Substitutions in a minibinder against FlgN

The target was the flagellar protein FlgN from Rhodospirillales.

Target sequence: MDASKRISDLIIISKRLAELLIQENTALRDHRTGDVQALINEKDETSRVYESRIVGLSEHATDEDIAEVDEILMDQLRFLSKEIQALSEENAMRLQVAMEANRRVLHEVTEAVKANTPGPGTYSNSGVVSKGPSQAAPGNIPISLDKLL

Starting binder sequence: MEEVRKIVREYQKEIEELVEIILKKAESGSLSPEELKELLELARFFRDNLFLAYYYIYQSERFIRIFFLE

Predicted starting complex, target first:
């Protein structure tokens, strides 16, 4: 495959990957995790194609082949590569921040439930009010994590 | 990367702890039906975000490969 065609194909994929990373980073910034979930398949597919094209370029194009590629295309690819690197670093940071924030809230909720002070303030007002005779169900309630999830 | 994996493992463990506490309170009759429903829905929210945490590990490993080949 000719080096100019490899560079052109990589530019096309790079533009799409940058667009997806921007959308994901925006969704994470705005705490729209459902939008992140909707992007996962296309981002994964596009990322795999991008990686494959990078590997193909490094394995099949010599320095002489690259030197003959139009400088405009090479400049465009260099710009996109820097942009993707920056977007990917932002993406990793935003995912980490989101996980750490969720973990901190989870810890606070767990501690509140342990102390009989559940996160919503309405629970303290209710007192101990069971759904029926409290002795009827405690040992027989079929609650499992699988039914939650 | 090991730090990320540690965070994800701790998150999973904390979700399981929350569910266990909720079930114990339900067994003792300390929760109304509405409280139980709200707490279980909250636990589900954290469990759903656990999937996103594993996605983060997977994506981080893939992008390290891409940048290393630059």
């Amino acid at each position: 495959m000719d080096a100019s065609k490899r560079i052109s194909d990589l530019i096309i994929i790079s533009k799409r990957l940058a667009e997806l990373l921007i959308q994901e980073n925006t969704a994470l910034r705005d705490h729209r995790t459902g939008d992140v979930q909707a992007l996962i398949n296309e981002k994964d597919e596009t990322s795999r194609v991008y990686e494959s094209r990078i590997v193909g370029l490094s394995e099949h194009a010599t320095d002489e082949d690259i030197a003959e590629v139009d400088e405009i295309l090479m400049d465009q690819l260099r710009f996109l590569s820097k942009e993707i690197q920056a977007l990917s670093e932002e993406n990793a940071m935003r995912l980490q921040v989101a996980m750490e924030a969720n973990r901190r809230v989870l810890h606070e909720v767990t501690e509140a439930v342990k102390a009989n002070t559940p996160g919503p303030g309405t629970y303290s007002n209710s007192g101990v009010v069971s759904k029926g005779p409290s002795q009827a169900a405690p040992g027989n309630i079929p609650i499992s994590l699988d039914k939650l999830l | 990367m090991e730090e990320v994996r540690k965070i994800v493992r701790e998150y999973q463990k904390e979700i399981e702890e929350l569910v266990e506490i909720i079930l114990k309170k339900a067994e003792s009759g300390s929760l109304s039906p509405e409280e139980l429903k709200e707490l279980l829905e909250l636990a589900r929210f954290f469990r759903d975000n656990l999937f996103l945490a594993y996605y983060y590990i997977y994506q981080s490993e893939r992008f390290i490969r891409i940048f290393f080949l630059e």

All structures and effects on binding described here were predicted by computation, and none was measured.

1. The first design combined L to I at position 23, S to G at position 32 and L to F at position 40. The calculation had no real preference, so the starting binder remained the current lead. Binder positions 23 and 32 made no lasting contact before or after, and F40 lost the leucine's faint touch on target L148. The binder shifted and gained contacts elsewhere, without net benefit.

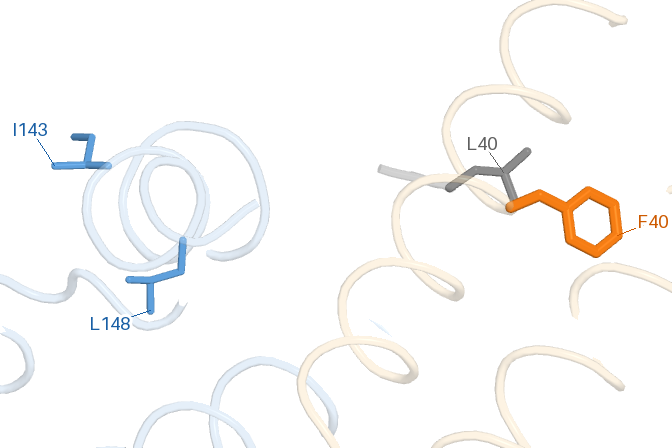
L to F at position 40 near target I143 and L148, with the old side chain gray, the new one orange and target residues blue. Each close-up shows one of several predicted models, with close polar atoms joined by dashes; the text goes by what most predictions agree on, which may be fewer bonds.

2. Y to N at position 55 was favored by the calculation and carried into the current lead. In the binder's second helix, Y55 had rested against target I40, whereas N55 had no stable partner. The binder moved, bringing its M1 onto target A92 and its V4 onto L95 and Q96, while some other packing was lost. Removing the bulky ring may have allowed a better overall fit.

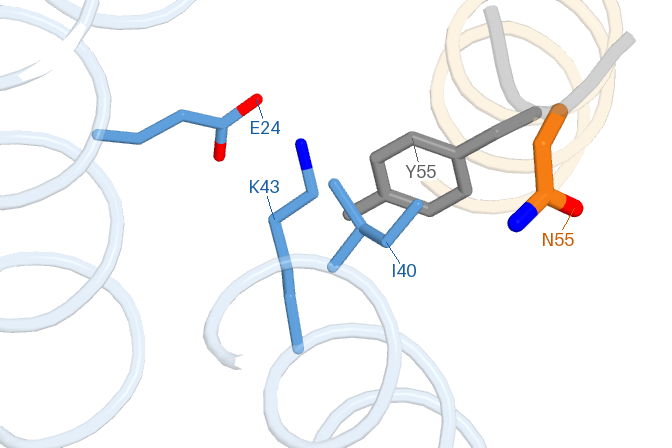
Y to N at position 55, with target E24, I40 and K43.

3. The calculation strongly disfavored E to H at position 17, in the first helix. Both side chains only grazed target T110 and K114, but the binder shifted and lost the packing of its M1 and V4. Giving up a negative charge near K114 may have mattered, although such light contacts hardly explained so large an effect.

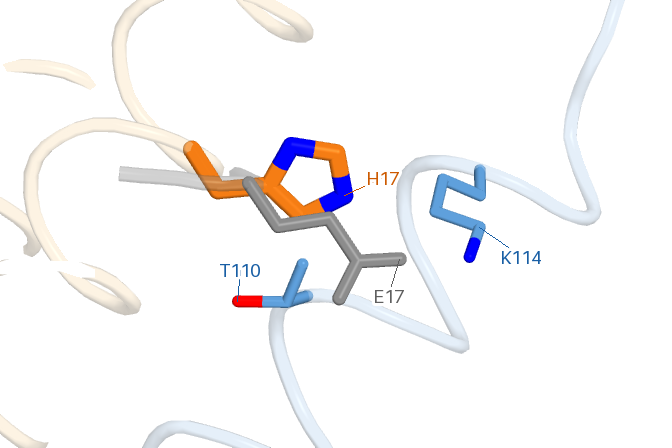
E to H at position 17, with target T110 and K114.

4. With Y to F at position 11, the calculation was indifferent and the current lead stayed. Either ring lay against target M99, N102, R103 and L106, suggesting that the hydroxyl was dispensable.

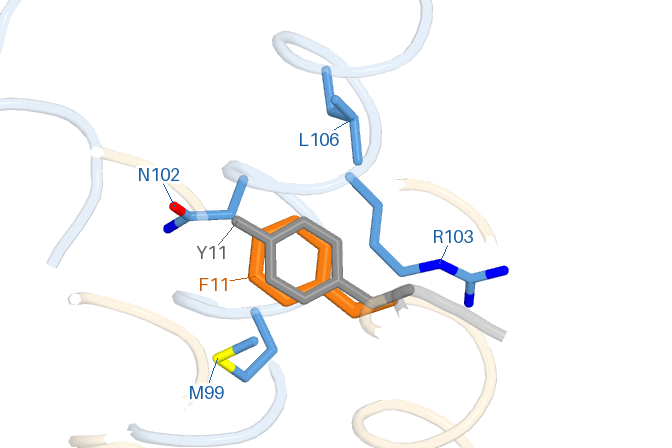
Y to F at position 11, with target M99, N102, R103 and L106.

5. Substituting I to H at position 21 was disfavored. The histidine still touched target K114, as the isoleucine had, but the binder adopted a different pose. A branched hydrocarbon probably suited the lysine's aliphatic stem better than a polar ring did.

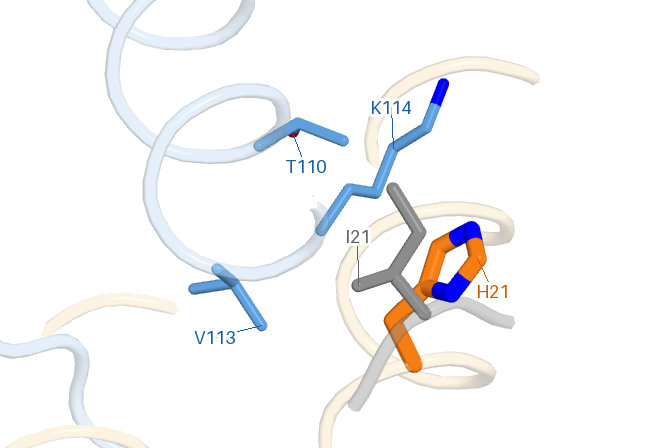
I to H at position 21, with target T110, V113 and K114.

6. E to D at position 14 was neither favored nor disfavored, and was not kept. The shorter acid preserved the salt bridge to target R103 and the packing on L106, and added a hydrogen bond to H107. Side-chain length seemed negotiable while the charge remained.

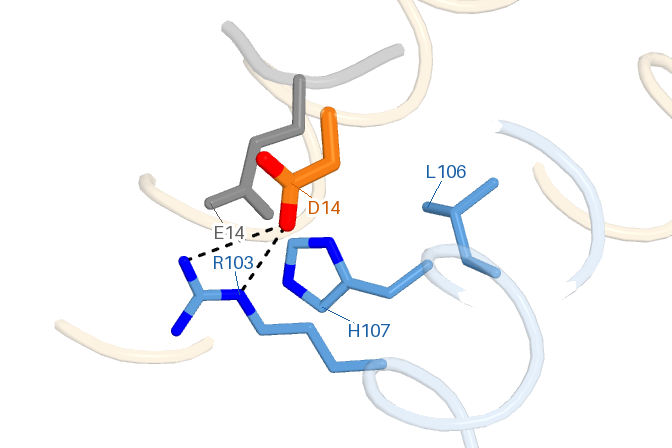
E to D at position 14, with target R103, L106 and H107.

7. I to K at position 21 was heavily disfavored by the calculation. The binder could no longer be placed reliably, so its new contacts were unknown. As with histidine, a nonpolar contact with target K114 had been given to a polar residue, and here repulsion between lysines may have added to the cost.

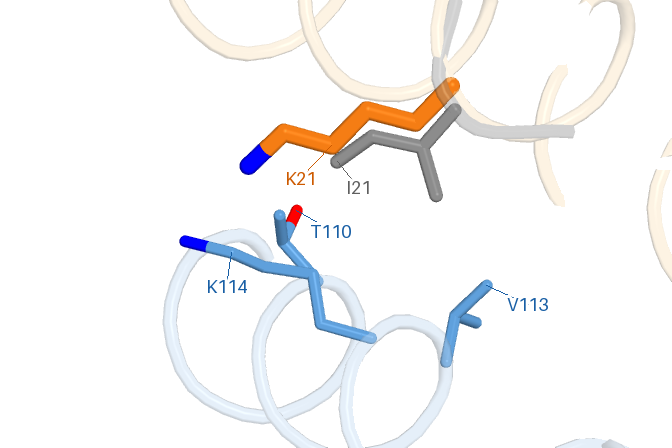
I to K at position 21, laid onto the earlier design's pose, with target T110, V113 and K114.

8. This design joined M to Q at position 1, E to I at position 14 and L to Q at position 69, and the calculation disfavored it. Binder I14 lay against target L106, H107 and T110 but could not form the salt bridge to R103. Q1 lost the methionine's contact with target A92, and Q69 lost a marginal one with I54. The missing salt bridge was a plausible cause, but the substitutions could not be separated.

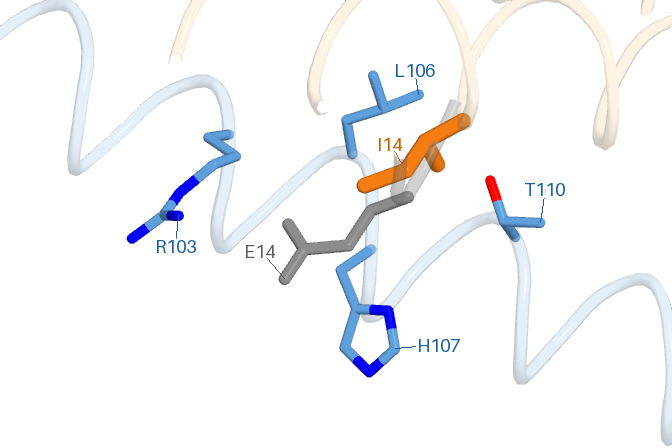
E to I at position 14, with target R103, L106, H107 and T110.

9. L to Q at position 52 left the calculation's preference essentially unchanged, and the current lead stood. The leucine, in the second helix, had only brushed target Q37, and the glutamine found no regular partner. There was apparently little to lose here.

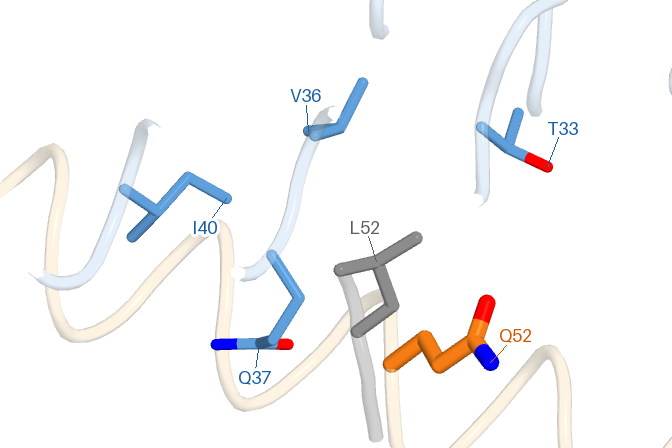
L to Q at position 52, with target T33, V36, Q37 and I40.

10. On its own, E to L at position 14 was strongly disfavored. Leucine packed against target R103 and L106, but the salt bridge disappeared, the binder shifted, and its E10 also lost its packing on R103. Together with the tolerated aspartate, this suggested that position 14 needed a negative charge.

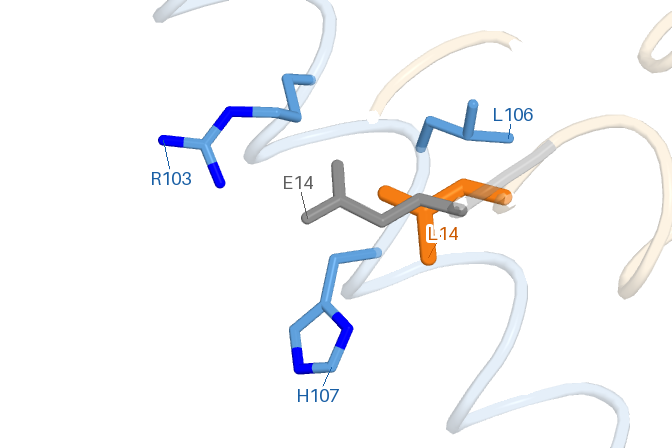
E to L at position 14, with target R103, L106 and H107.

11. E to L at position 14 was next combined with L to R at position 39 and S to Q at position 60. The calculation sharply disfavored the design and gave no dependable pose. Binder L39 had lightly touched target V113 and P118, and S60 had skimmed K43 and N91. Since L14 was already costly alone, the other substitutions could not be judged.

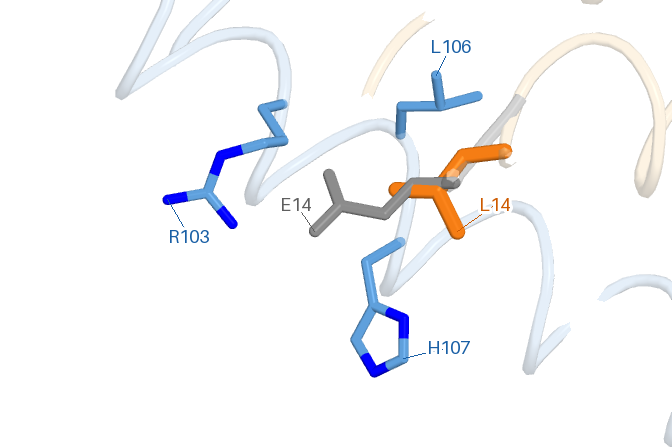
E to L at position 14 in the combined design, with target R103, L106 and H107.

12. The calculation disfavored D to N at position 48. Neither residue held a contact with the target, although binder Q59 lost its packing on target I40. Removing the charge may have acted indirectly, but the contacts offered no clear explanation.

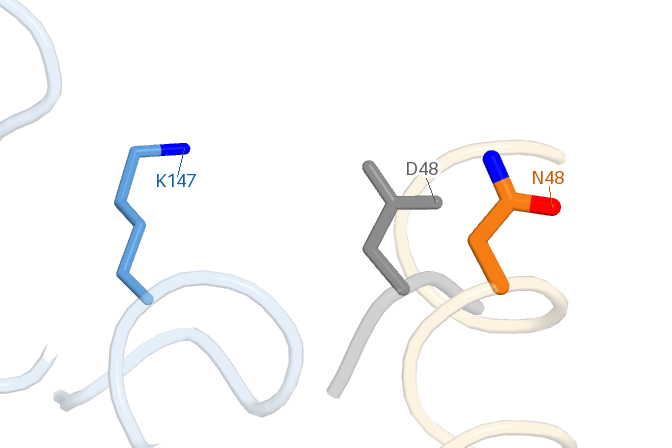
D to N at position 48, with target K147.

13. A design with E to S at position 14, D to Y at position 48 and F to Y at position 67 was disfavored by a wide margin. No trustworthy pose emerged. It removed the acid paired with target R103 and another whose replacement had already been costly. It also added a hydroxyl to a ring that had nestled among target L17, Y50, S81 and I84. Any of these could have contributed.

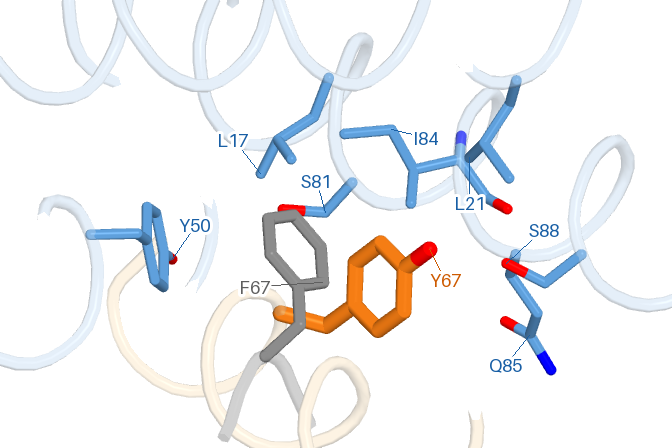
F to Y at position 67, laid onto the earlier design's pose, with target L17, L21, Y50, S81, I84, Q85 and S88.

14. Q to V at position 59 was favored, and this design became the current lead. Valine kept the glutamine's packing against target I40 and D44. Binder L18 gained a contact with target V109, while some others were lost. A compact, nonpolar side chain may have fitted beside I40 better than a flexible amide.

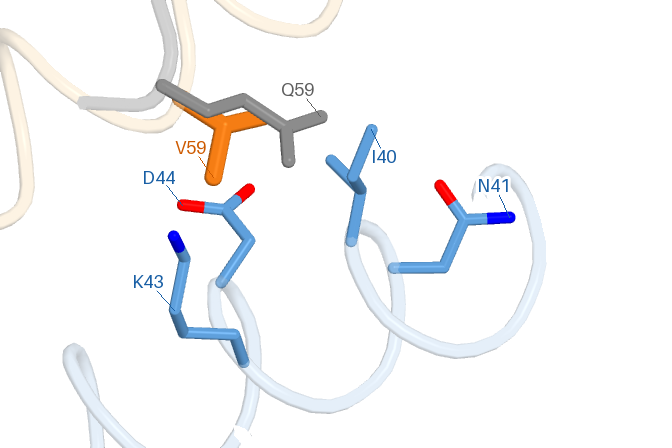
Q to V at position 59, with target I40, N41, K43 and D44.

15. For F to W at position 46, the calculation was strongly unfavorable. Binder F46 had packed on target V105, L106 and V109, whereas W46 left V109 and reached N102. In the first helix, E14 lost its salt bridge to target R103 and L18 lost its contact with L106. The larger ring probably crowded a patch shared by both binder helices.

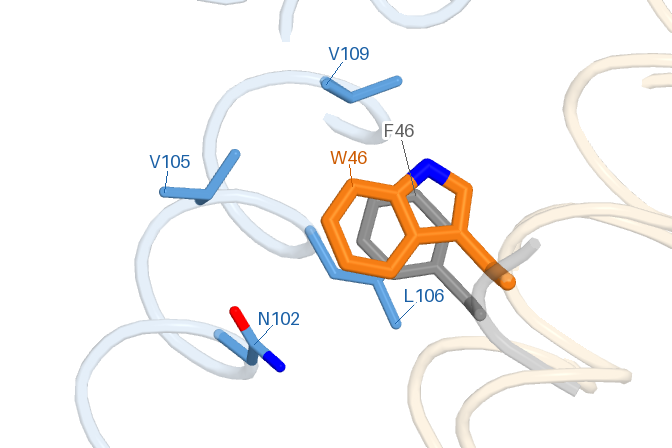
F to W at position 46, with target N102, V105, L106 and V109.

16. Y to F at position 11, N to F at position 49 and L to Y at position 52 were strongly favored together, giving a new current lead. The binder shifted, but F11 kept the tyrosine's partners. F49 traded a hydrogen bond to target N102 for packing against L28, T33, A98, M99 and N102. Where leucine had touched target T33 and Q37, Y52 lay against E24, L28, V36, I40 and L95 and hydrogen-bonded to E24. F11 had been neutral in design 4, so the gain probably came from filling this largely nonpolar surface, though neither F49 nor Y52 was tested alone.

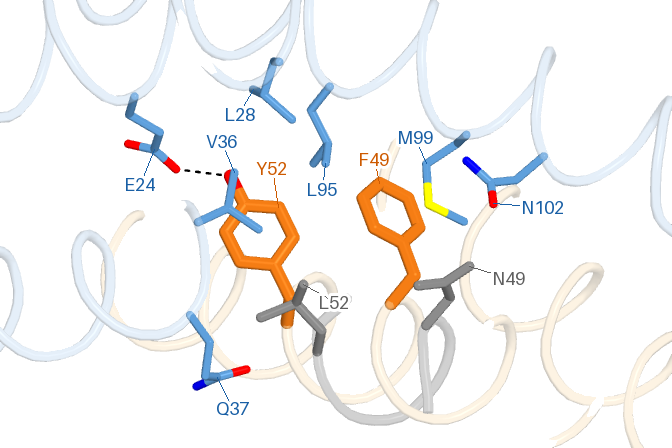
L to Y at position 52 and N to F at position 49, with target E24, L28, V36, Q37, L95, M99 and N102.

Design 16 was the best overall and was strongly favored over the starting binder, with a confidently predicted interface. It carried N55, V59, F11, F49 and Y52.

Final binder sequence: MEEVRKIVREFQKEIEELVEIILKKAESGSLSPEELKELLELARFFRDFLFYAYNYIYVSERFIRIFFLE

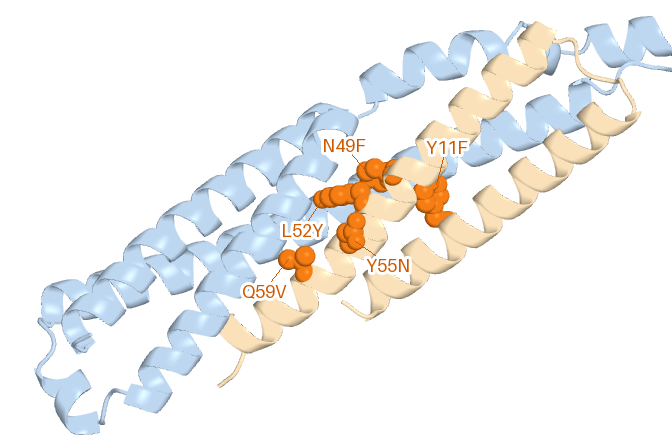
The whole final complex, with the target pale blue, the binder pale orange and the side chains that differ from the start as orange spheres.

For this target, the predictions favored nonpolar packing supported by well-placed acids. In the binder's first helix, that meant F or Y at position 11 against target M99 and L106, E or D at 14 facing R103, and E17 and I21 beside K114. In the second, it meant F46 on target V105 and L106, the pair F49 and Y52 around L28, and V59 beside I40, with N preferred to Y at 55. Binder F63 and F67 also covered target L17 and I84, though their individual contributions were not tested. The predictions argued against removing the acids at binder positions 14, 17 or 48, placing H or K at 21, and enlarging F46 to tryptophan.